# Nanobody variants against protein-L-isoaspartate O-methyltransferase

The surface covered by this nanobody consisted mainly of a helix, the loop leading out of it and the strand that followed. It offered charged side chains, a nonpolar patch between helix and strand, and backbone groups available for hydrogen bonding. The target was protein-L-isoaspartate O-methyltransferase from the Bacteroidota/Chlorobiota group. All structures and binding outcomes described here were computed, not measured.

Target sequence: MARERQEMVVELKRYGISNARVLDAFLTVRRHLFVDAQSRPYAYSDNAMPIGFGQTISQPYTVAYMTSLLVERVPSGKVLEIGTGSGYQAAILAELGYRVYTIERIAGLYAAAGRVLDALGLPVHPRLGDGTLGWPEEAPFDGIIVTAAAPREPHTLMSQLAEGGVLVVPIGDLGSQQMTVIRRRGERFEHEIFHNFAFVPLCGREGWADNNE

Starting nanobody (VHH) sequence: EVQLVESGGGLVKPGGSLRLSCAASGFTFSEYRMAWFRQAPGKEREFVSAINQFGFTEYADSVKGRFTISRDNAKNSLYLQMNSLRAEDTAVYYCAAVNLFGFRKLSPESFDYWGQGTLVTVSS

In silico complex, binder last:
């Protein structure tokens, strides 16, 4: 799988991912271990893959793009990820040297991600719960990355940013979201809006309604 | 405030058994990797056993086959069943906790929370 991972990094460069730290992390973290055995032959193609529970592991490009937005604005520090999913984004952040906190609402994904991260020795601080509420006990965060579509500006997460910290979040309709970077400046928040994307829904009290009874 | 309170230590003769308990409060117990360490007089604190959030266990070679770690998430409790005790098992036993997946090494500096310890003495 090492050749396929090298080819993935070459493709990321061609698509405009230029941050050397990010590219090195993508070369190092073994993405194929975050998908099931049936999906492993396709792990390094630039596709989202199913991981169960109606969820996906994001395209390599999407992960690299969001990671680059964070790294370029907050090169080190304490980072909160909303939506652990497969654990791949958390693993990339841990490889980059961040103090990683990650929240997953789906118990099956929480357990599966935990097993992979344990096996790889990639340290992250996990929580099973409603990620739309953040992690107030560990706030403030230098960076917050939301790996699922948010229906609106996530004010609770924004309130948990450190001064100068950034929140990377796709915001919009479930069919199309704009990648948005929000930076804290005292009591004000500055916005940068980027590409349209499609993500799984961010479910929780301050997100989309979920269908668990 | 986080608290880890060990109990169940005492004096036991070689070949005997003890069951240690650690009652936890102040954090979501099920999110933590839990461990037992021990410290004999004049020695460094050493790893005994660990159990992750999903029930997977690890043991130091010196205790494998004799000690059994377990956890009860409903009671916020960690246990160590110690059988076939030997004089070299004499130590203060400590409960420890860390909120991590991807735990890289089983050394004392890798754990965030500690109990005050319970003394186990194995002698004739």
């Amino acid at each position: 799988m090492a050749r396929e991972r090298q080819e993935m990094v070459v493709e990321l460069k061609r698509y405009g991912i230029s941050n050397a730290r990010v590219l090195d992390a993508f070369l190092t973290v073994r993405r194929h271990l975050f998908v099931d055995a049936q999906s492993r032959p396709y792990a390094y193609s630039d596709n989202a893959m199913p991981i169960g529970f109606g969820q996906t592991i994001s395209q390599p490009y999407t992960v690299a793009y969001m990671t680059s937005l964070l790294v370029e604005r907050v090169p080190s520090g304490k980072v909160l990820e909303i939506g652990t999913g497969s654990g791949y984004q958390a693993a990339i952040l841990a490889e980059l040297g961040y103090r990683v906190y990650t929240i997953e609402r789906i118990a099956g994904l929480y357990a599966a991600a935990g097993r992979v991260l344990d096996a790889l020795g990639l340290p992250v601080h996990p929580r099973l719960g409603d990620g739309t509420l953040g992690w107030p006990e560990e706030a403030p965060f230098d960076g917050i990355i939301v790996t699922a579509a948010a229906p609106r500006e996530p004010h609770t997460l924004m309130s948990q940013l450190a001064e100068g910290g950034v929140l990377v979040v796709p915001i919009g309709d479930l069919g199309s979201q704009q990648m948005t970077v929000i930076r804290r400046r005292g009591e004000r928040f500055e916005h940068e809006i980027f590409h349209n994307f499609a993500f799984v829904p961010l479910c929780g009290r301050e997100g989309w309604a979920d269908n668990n009874e | 405030e986080v608290q880890l309170v060990e109990s169940g230590g005492g004096l036991v003769k070689p070949g005997g058994s003890l069951r240690l308990s650690c009652a936890a409060s102040g954090f979501t117990f099920s999110e933590y990797r839990m461990a037992w360490f021990r410290q004999a007089p004049g020695k460094e604190r050493e790893f005994v056993s660990a159990i992750n959030q999903f029930g997977f266990t690890e043991y130091a070679d010196s205790v494998k086959g004799r000690f059994t770690i377990s956890r009860d998430n409903a009671k916020n409790s960690l246990y160590l069943q110690m059988n076939s005790l030997r004089a070299e098992d004499t130590a203060v036993y400590y409960c420890a906790a860390v909120n991590l997946f991807g735990f890289r090494k089983l050394s004392p500096e890798s754990f965030d929370y500690w109990g005050q310890g319970t003394l186990v003495t194995v002698s004739s």

Residues were numbered sequentially along each chain, without an antibody numbering scheme. Of the binder's three recognition loops, CDR1 supplied Arg33, which formed a salt bridge with target Asp118, and CDR2 supplied Asn52, which hydrogen-bonded to the same aspartate. CDR3 lay along the target's loop and strand and reached across to the helix. Each variant carried a single edit to the best design so far, called the template, and was compared with it.

1. Asn99Met replaced a CDR3 asparagine that hydrogen-bonded through its backbone to target His125 and also bonded to the backbone of target Pro126. The predicted call for Asn99Met was that binding was down, so the starting design remained the template. No reliable pose emerged from which to read new contacts. Methionine lacks asparagine's amide, so the edit probably removed a polar group suited to the edge of the target's strand.

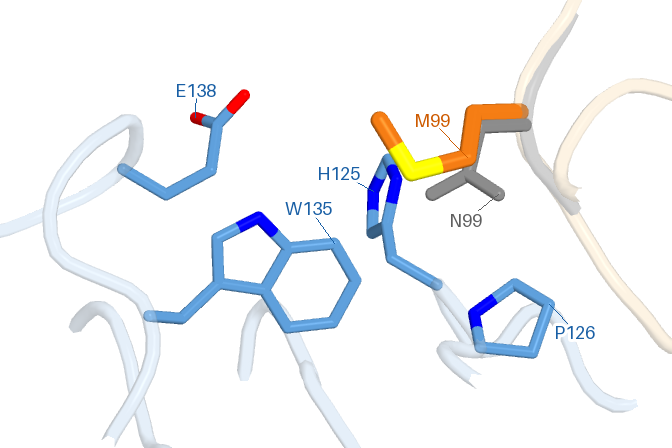
Close-up of Asn99Met, with the old side chain in gray, the new one in orange, and target His125, Pro126, Trp135 and Glu138 in blue. The close-ups each come from a single predicted structure, whose polar contacts are dashed; a bond that most other predictions lack is treated as absent in the text.

2. Phe54Tyr added a hydroxyl to a CDR2 ring that rested on Tyr110, Ala111 and Gly114 of the target helix. In predicted binding, Phe54Tyr versus the template ended with the advantage to the variant, and the edit was carried forward. The tyrosine lay against target Gly114 and Arg115 and hydrogen-bonded to Asp118. That bond may have supplied the gain, although the ring's packing shifted too.

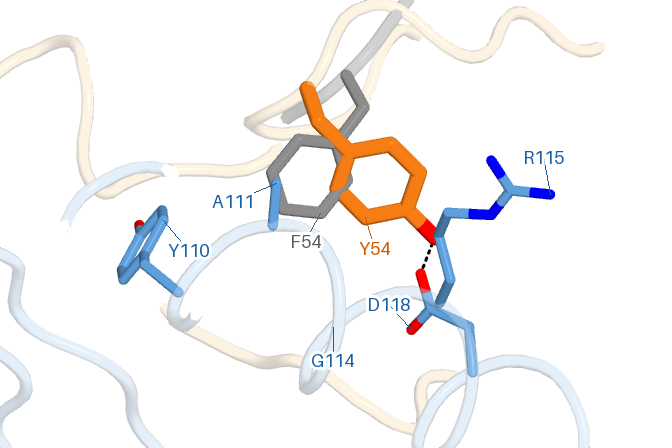
Close-up of Phe54Tyr with target Tyr110, Ala111, Gly114, Arg115 and Asp118.

3. Asn99Trp put a bulky indole in place of the CDR3 asparagine, which in this template leaned on target His125 and hydrogen-bonded to it and to the Pro126 backbone. The modelled complex bearing Asn99Trp was likely far looser than the template's, and the edit was dropped. The variant could not be placed on the target with confidence. Together with the methionine result, this suggested that the position needed a compact polar side chain.

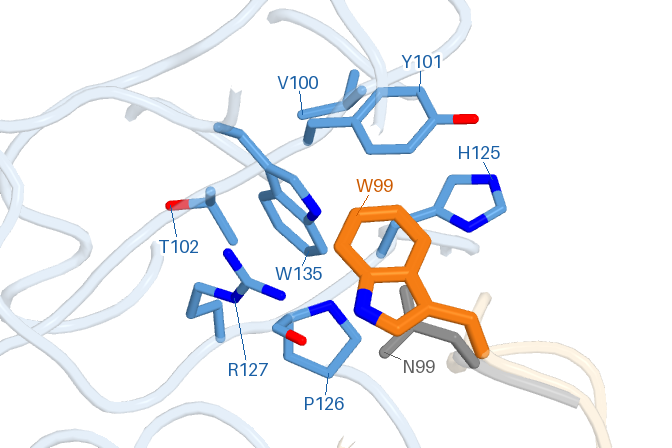
Asn99Trp laid onto the earlier design's pose, with target residues including His125, Pro126, Arg127 and Trp135.

4. Phe103Leu exchanged a CDR3 ring that only grazed target Asp118 for a smaller, branched side chain. With this edit, the binder's predicted affinity rose sharply, and the variant became the template. Leucine made the same marginal contact with Asp118, so the contacts did not explain the gain. An effect on the shape of CDR3 itself was one possibility.

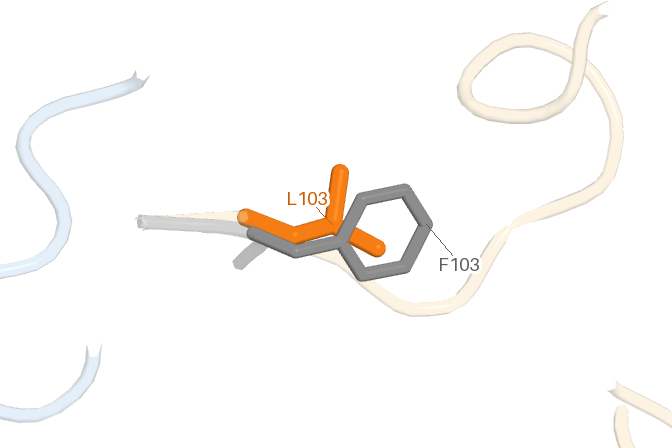
Close-up of Phe103Leu, with no target residue near enough to be drawn.

5. Phe101Trp enlarged a CDR3 residue whose ring sat among target Tyr110, Gly114, Leu117, Val124 and Pro126, and whose backbone hydrogen-bonded to that of Val124. Computed binding strength for the Phe101Trp variant seemed lower than for the template, so phenylalanine stayed. Tryptophan retained all those contacts and also reached target Thr84 and Ala113. Touching more residues does not guarantee a better fit, and the larger ring may have crowded the space between helix and strand.

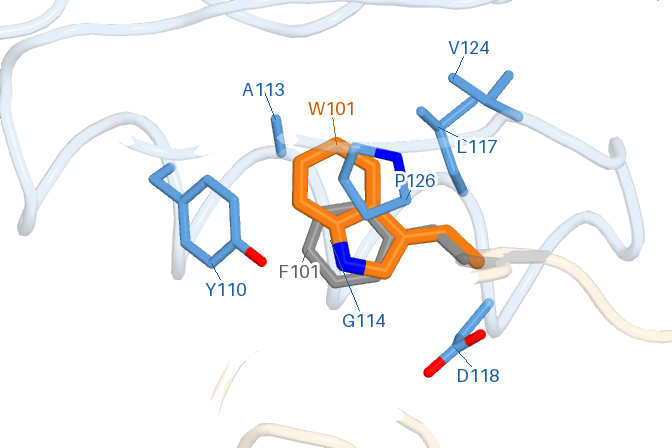
Close-up of Phe101Trp with target Tyr110, Ala113, Gly114, Leu117, Asp118, Val124 and Pro126.

6. Gly102Gln introduced a side chain at a CDR3 glycine whose backbone hydrogen-bonded to target Asp118. The upshot for the Gly102Gln variant was that it was predicted to bind far worse, and it was set aside. Its placement was too uncertain for contacts to be assigned. Glycine fits tight spaces and adopts backbone angles that other residues resist, so glutamine could have clashed with the target or distorted the loop.

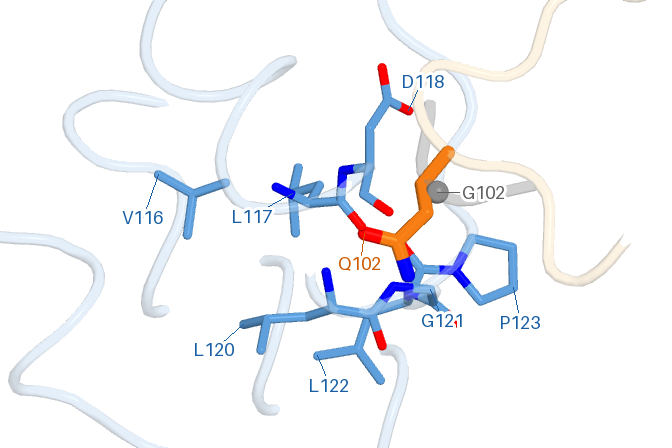
Gly102Gln laid onto the earlier design's pose, with target residues including Leu117, Asp118, Gly121 and Leu122.

7. Phe101Asn placed a small amide where the binder's ring had spanned the patch from target Tyr110 to Val124 and Pro126. The computed call for Phe101Asn was that binding was steeply down, leaving the template unchanged. No dependable bound arrangement was found. Asparagine presumably covered too little of this largely nonpolar surface, and burying an amide without hydrogen-bond partners is costly.

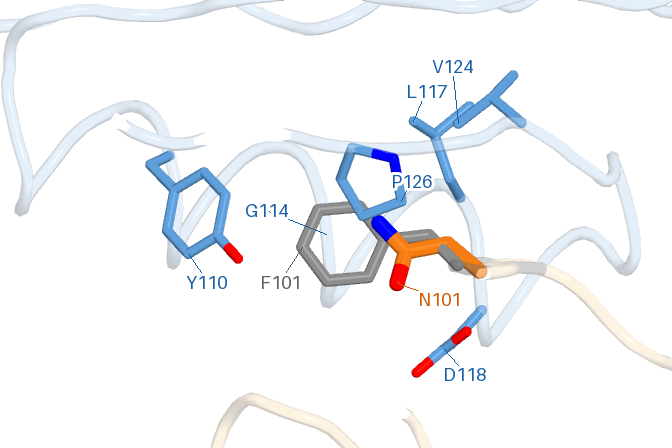
Close-up of Phe101Asn with target Tyr110, Gly114, Leu117, Asp118, Val124 and Pro126.

8. Glu31Met removed the charge from a CDR1 residue that lay against target Arg127, formed a salt bridge with it and hydrogen-bonded to the Leu128 backbone. Glu31Met versus the template was roughly a tie in predicted binding, and glutamate was retained. Methionine still touched Arg127 but made none of the polar interactions. These apparently added little net strength, as often happens where water competes for charged groups.

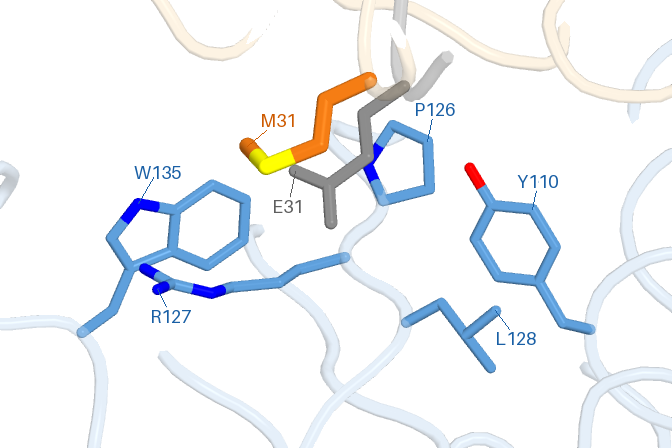
Close-up of Glu31Met with target Tyr110, Pro126, Arg127, Leu128 and Trp135.

9. Phe56Asp substituted a small acid for a CDR2 ring that had touched target Arg115 in the starting design but had no consistent partner in this template. The modelled complex bearing Phe56Asp was likely tighter than the template's, and the edit was kept. Aspartate also lacked a steady target contact, so direct interactions did not account for the result. Longer-range attraction to Arg115 may have contributed.

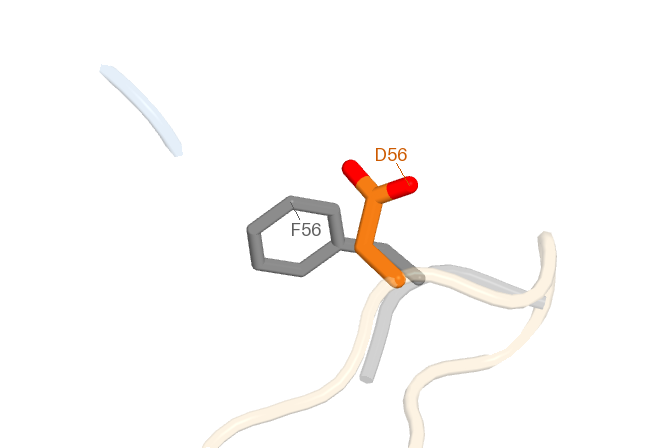
Close-up of Phe56Asp, with no target residue within drawing distance.

10. Leu100Tyr brought an aromatic ring to the CDR3 position that rested on target Pro123, Val124 and His125. Once the binder was modified in this way, its expected affinity fell a long way, and leucine was retained. Tyrosine touched the same residues, and binder Gln53 gained a contact with target Tyr110, so no missing contact explained the fall. The longer, flatter side chain perhaps matched this surface less well than leucine did.

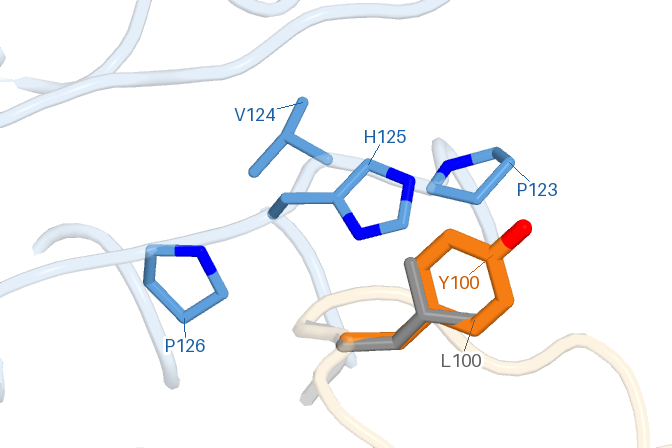
Close-up of Leu100Tyr with target Pro123, Val124, His125 and Pro126.

11. Tyr54Leu replaced the CDR2 tyrosine, which packed against target Gly114, Arg115 and Asp118 and hydrogen-bonded to Asp118 and to the backbones of Gly114 and Arg115. Predicted binding strength for the Tyr54Leu variant seemed higher than for the template, which it replaced. Leucine gave up those bonds and covered target Tyr110, Ala111, Gly114 and Arg115. Elsewhere, binder Asp56 came near the like-charged target Asp118, and binder Phe101 lost touch with target Leu117. Alanine and glycine leave a shallow hollow on a helix, and leucine plausibly fitted it better than either ring, enough to outweigh the lost bonds.

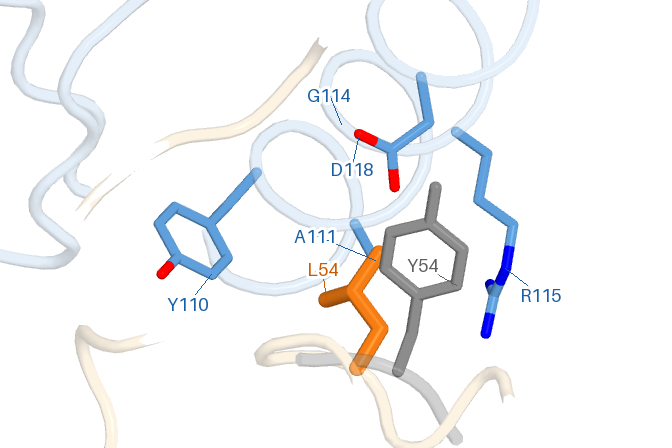
Close-up of Tyr54Leu with target Tyr110, Ala111, Gly114, Arg115 and Asp118.

12. Leu100Arg set a long, positively charged side chain where the CDR3 leucine met target Pro123, Val124 and His125. For the Leu100Arg variant, the prediction came down to much weaker binding, and the template stood. The computation gave no trustworthy pose. Arginine probably suited this mostly nonpolar stretch poorly, and like tyrosine it may simply have been too long.

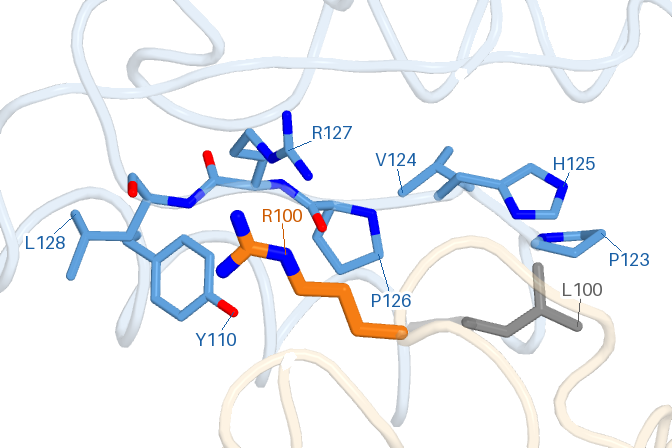
Leu100Arg laid onto the earlier design's pose, with target residues including Pro123, Val124, His125 and Arg127.

13. Phe101Arg put a positive charge in place of the CDR3 ring, which now contacted target Tyr110, Gly114, Val124 and Pro126. The predicted call for Phe101Arg was that binding was down by a wide margin, and the edit was discarded. How the variant would sit on the target remained unresolved. A likely obstacle was the cost of stripping water from a charged group to fit it into a nonpolar site.

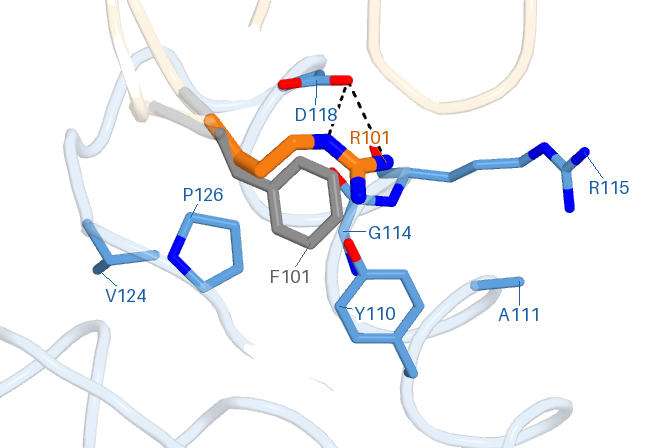
Close-up of Phe101Arg with target residues including Tyr110, Gly114, Asp118, Val124 and Pro126.

14. Asp56Trp swapped in a large aromatic for the CDR2 aspartate, which by now formed a salt bridge with target Arg115 while lying near Asp118. In computed binding, Asp56Trp versus the template left the advantage with the template, so aspartate stayed. Tryptophan rested against Arg115. Binder Phe101 regained target Leu117, but binder Gly102 lost a backbone hydrogen bond to target Leu122. Losing that bond and the salt bridge may have mattered, although aspartate had been favored over phenylalanine even without a steady bridge.

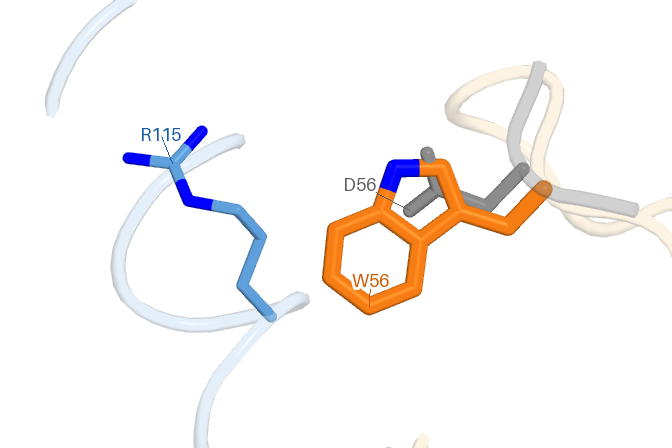
Close-up of Asp56Trp with target Arg115.

15. Phe101Val shortened the CDR3 side chain lying on target Tyr110, Gly114, Val124 and Pro126 while keeping it nonpolar. The modelled complex bearing Phe101Val was likely much looser than the template's, and the edit was not kept. Valine touched target Leu117, Val124 and Pro126 and preserved the backbone bond to Val124, but it did not reach Tyr110 or Gly114. Binder Asn99 also lost hydrogen bonds to target His125 and Pro126, and binder Asp56 no longer lay near Asp118. Nonpolar character alone appeared insufficient without phenylalanine's reach.

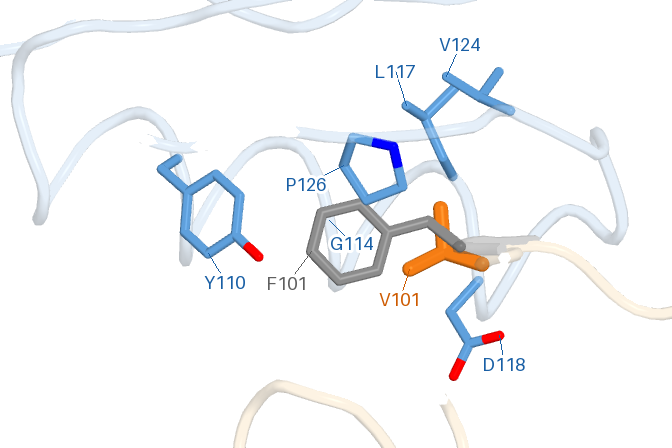
Close-up of Phe101Val with target Tyr110, Gly114, Leu117, Asp118, Val124 and Pro126.

The best design overall carried Phe54Leu/Phe56Asp/Phe103Leu relative to the start, with position 54 having passed through tyrosine. It was predicted to bind far better than the starting nanobody, and its interface was modelled with confidence.

Final sequence: EVQLVESGGGLVKPGGSLRLSCAASGFTFSEYRMAWFRQAPGKEREFVSAINQLGDTEYADSVKGRFTISRDNAKNSLYLQMNSLRAEDTAVYYCAAVNLFGLRKLSPESFDYWGQGTLVTVSS

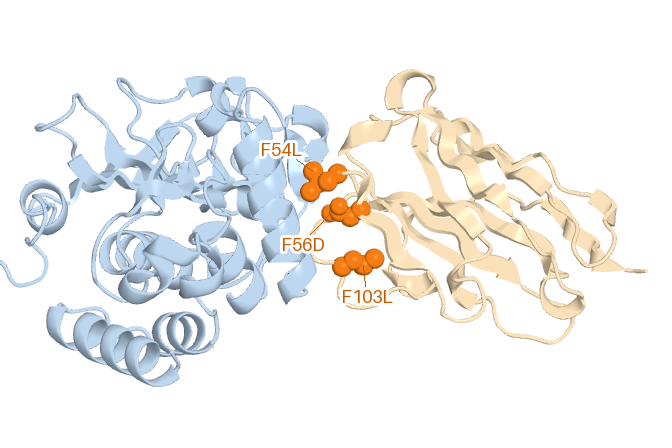
The whole final complex, with the target in pale blue, the binder in pale orange and the side chains changed by Phe54Leu/Phe56Asp/Phe103Leu as orange spheres.

For this target, the predictions favored an interface built around binder residues 99 to 102. They preferred a compact, polar Asn99 at target His125 and Pro126, an aliphatic Leu100 against Pro123 to His125, a Phe101 ring bridging helix and strand, and Gly102 offering its backbone to Asp118 and Leu122. Binder Arg33 and Asn52 also engaged target Asp118, and binder Arg104 bonded to the backbone of target Gly121, but no variant tested their importance.

Around that core, the predictions favored leucine at binder position 54 against the helix, aspartate at 56 near target Arg115, and leucine at 103, while position 31 accepted either glutamate or methionine. They argued against aromatic rings at 54, 56, 100 and 103, larger nonpolar residues at 99, arginine at 100 and glutamine at 102. At 101, every larger, smaller, polar or charged replacement tried for phenylalanine weakened predicted binding.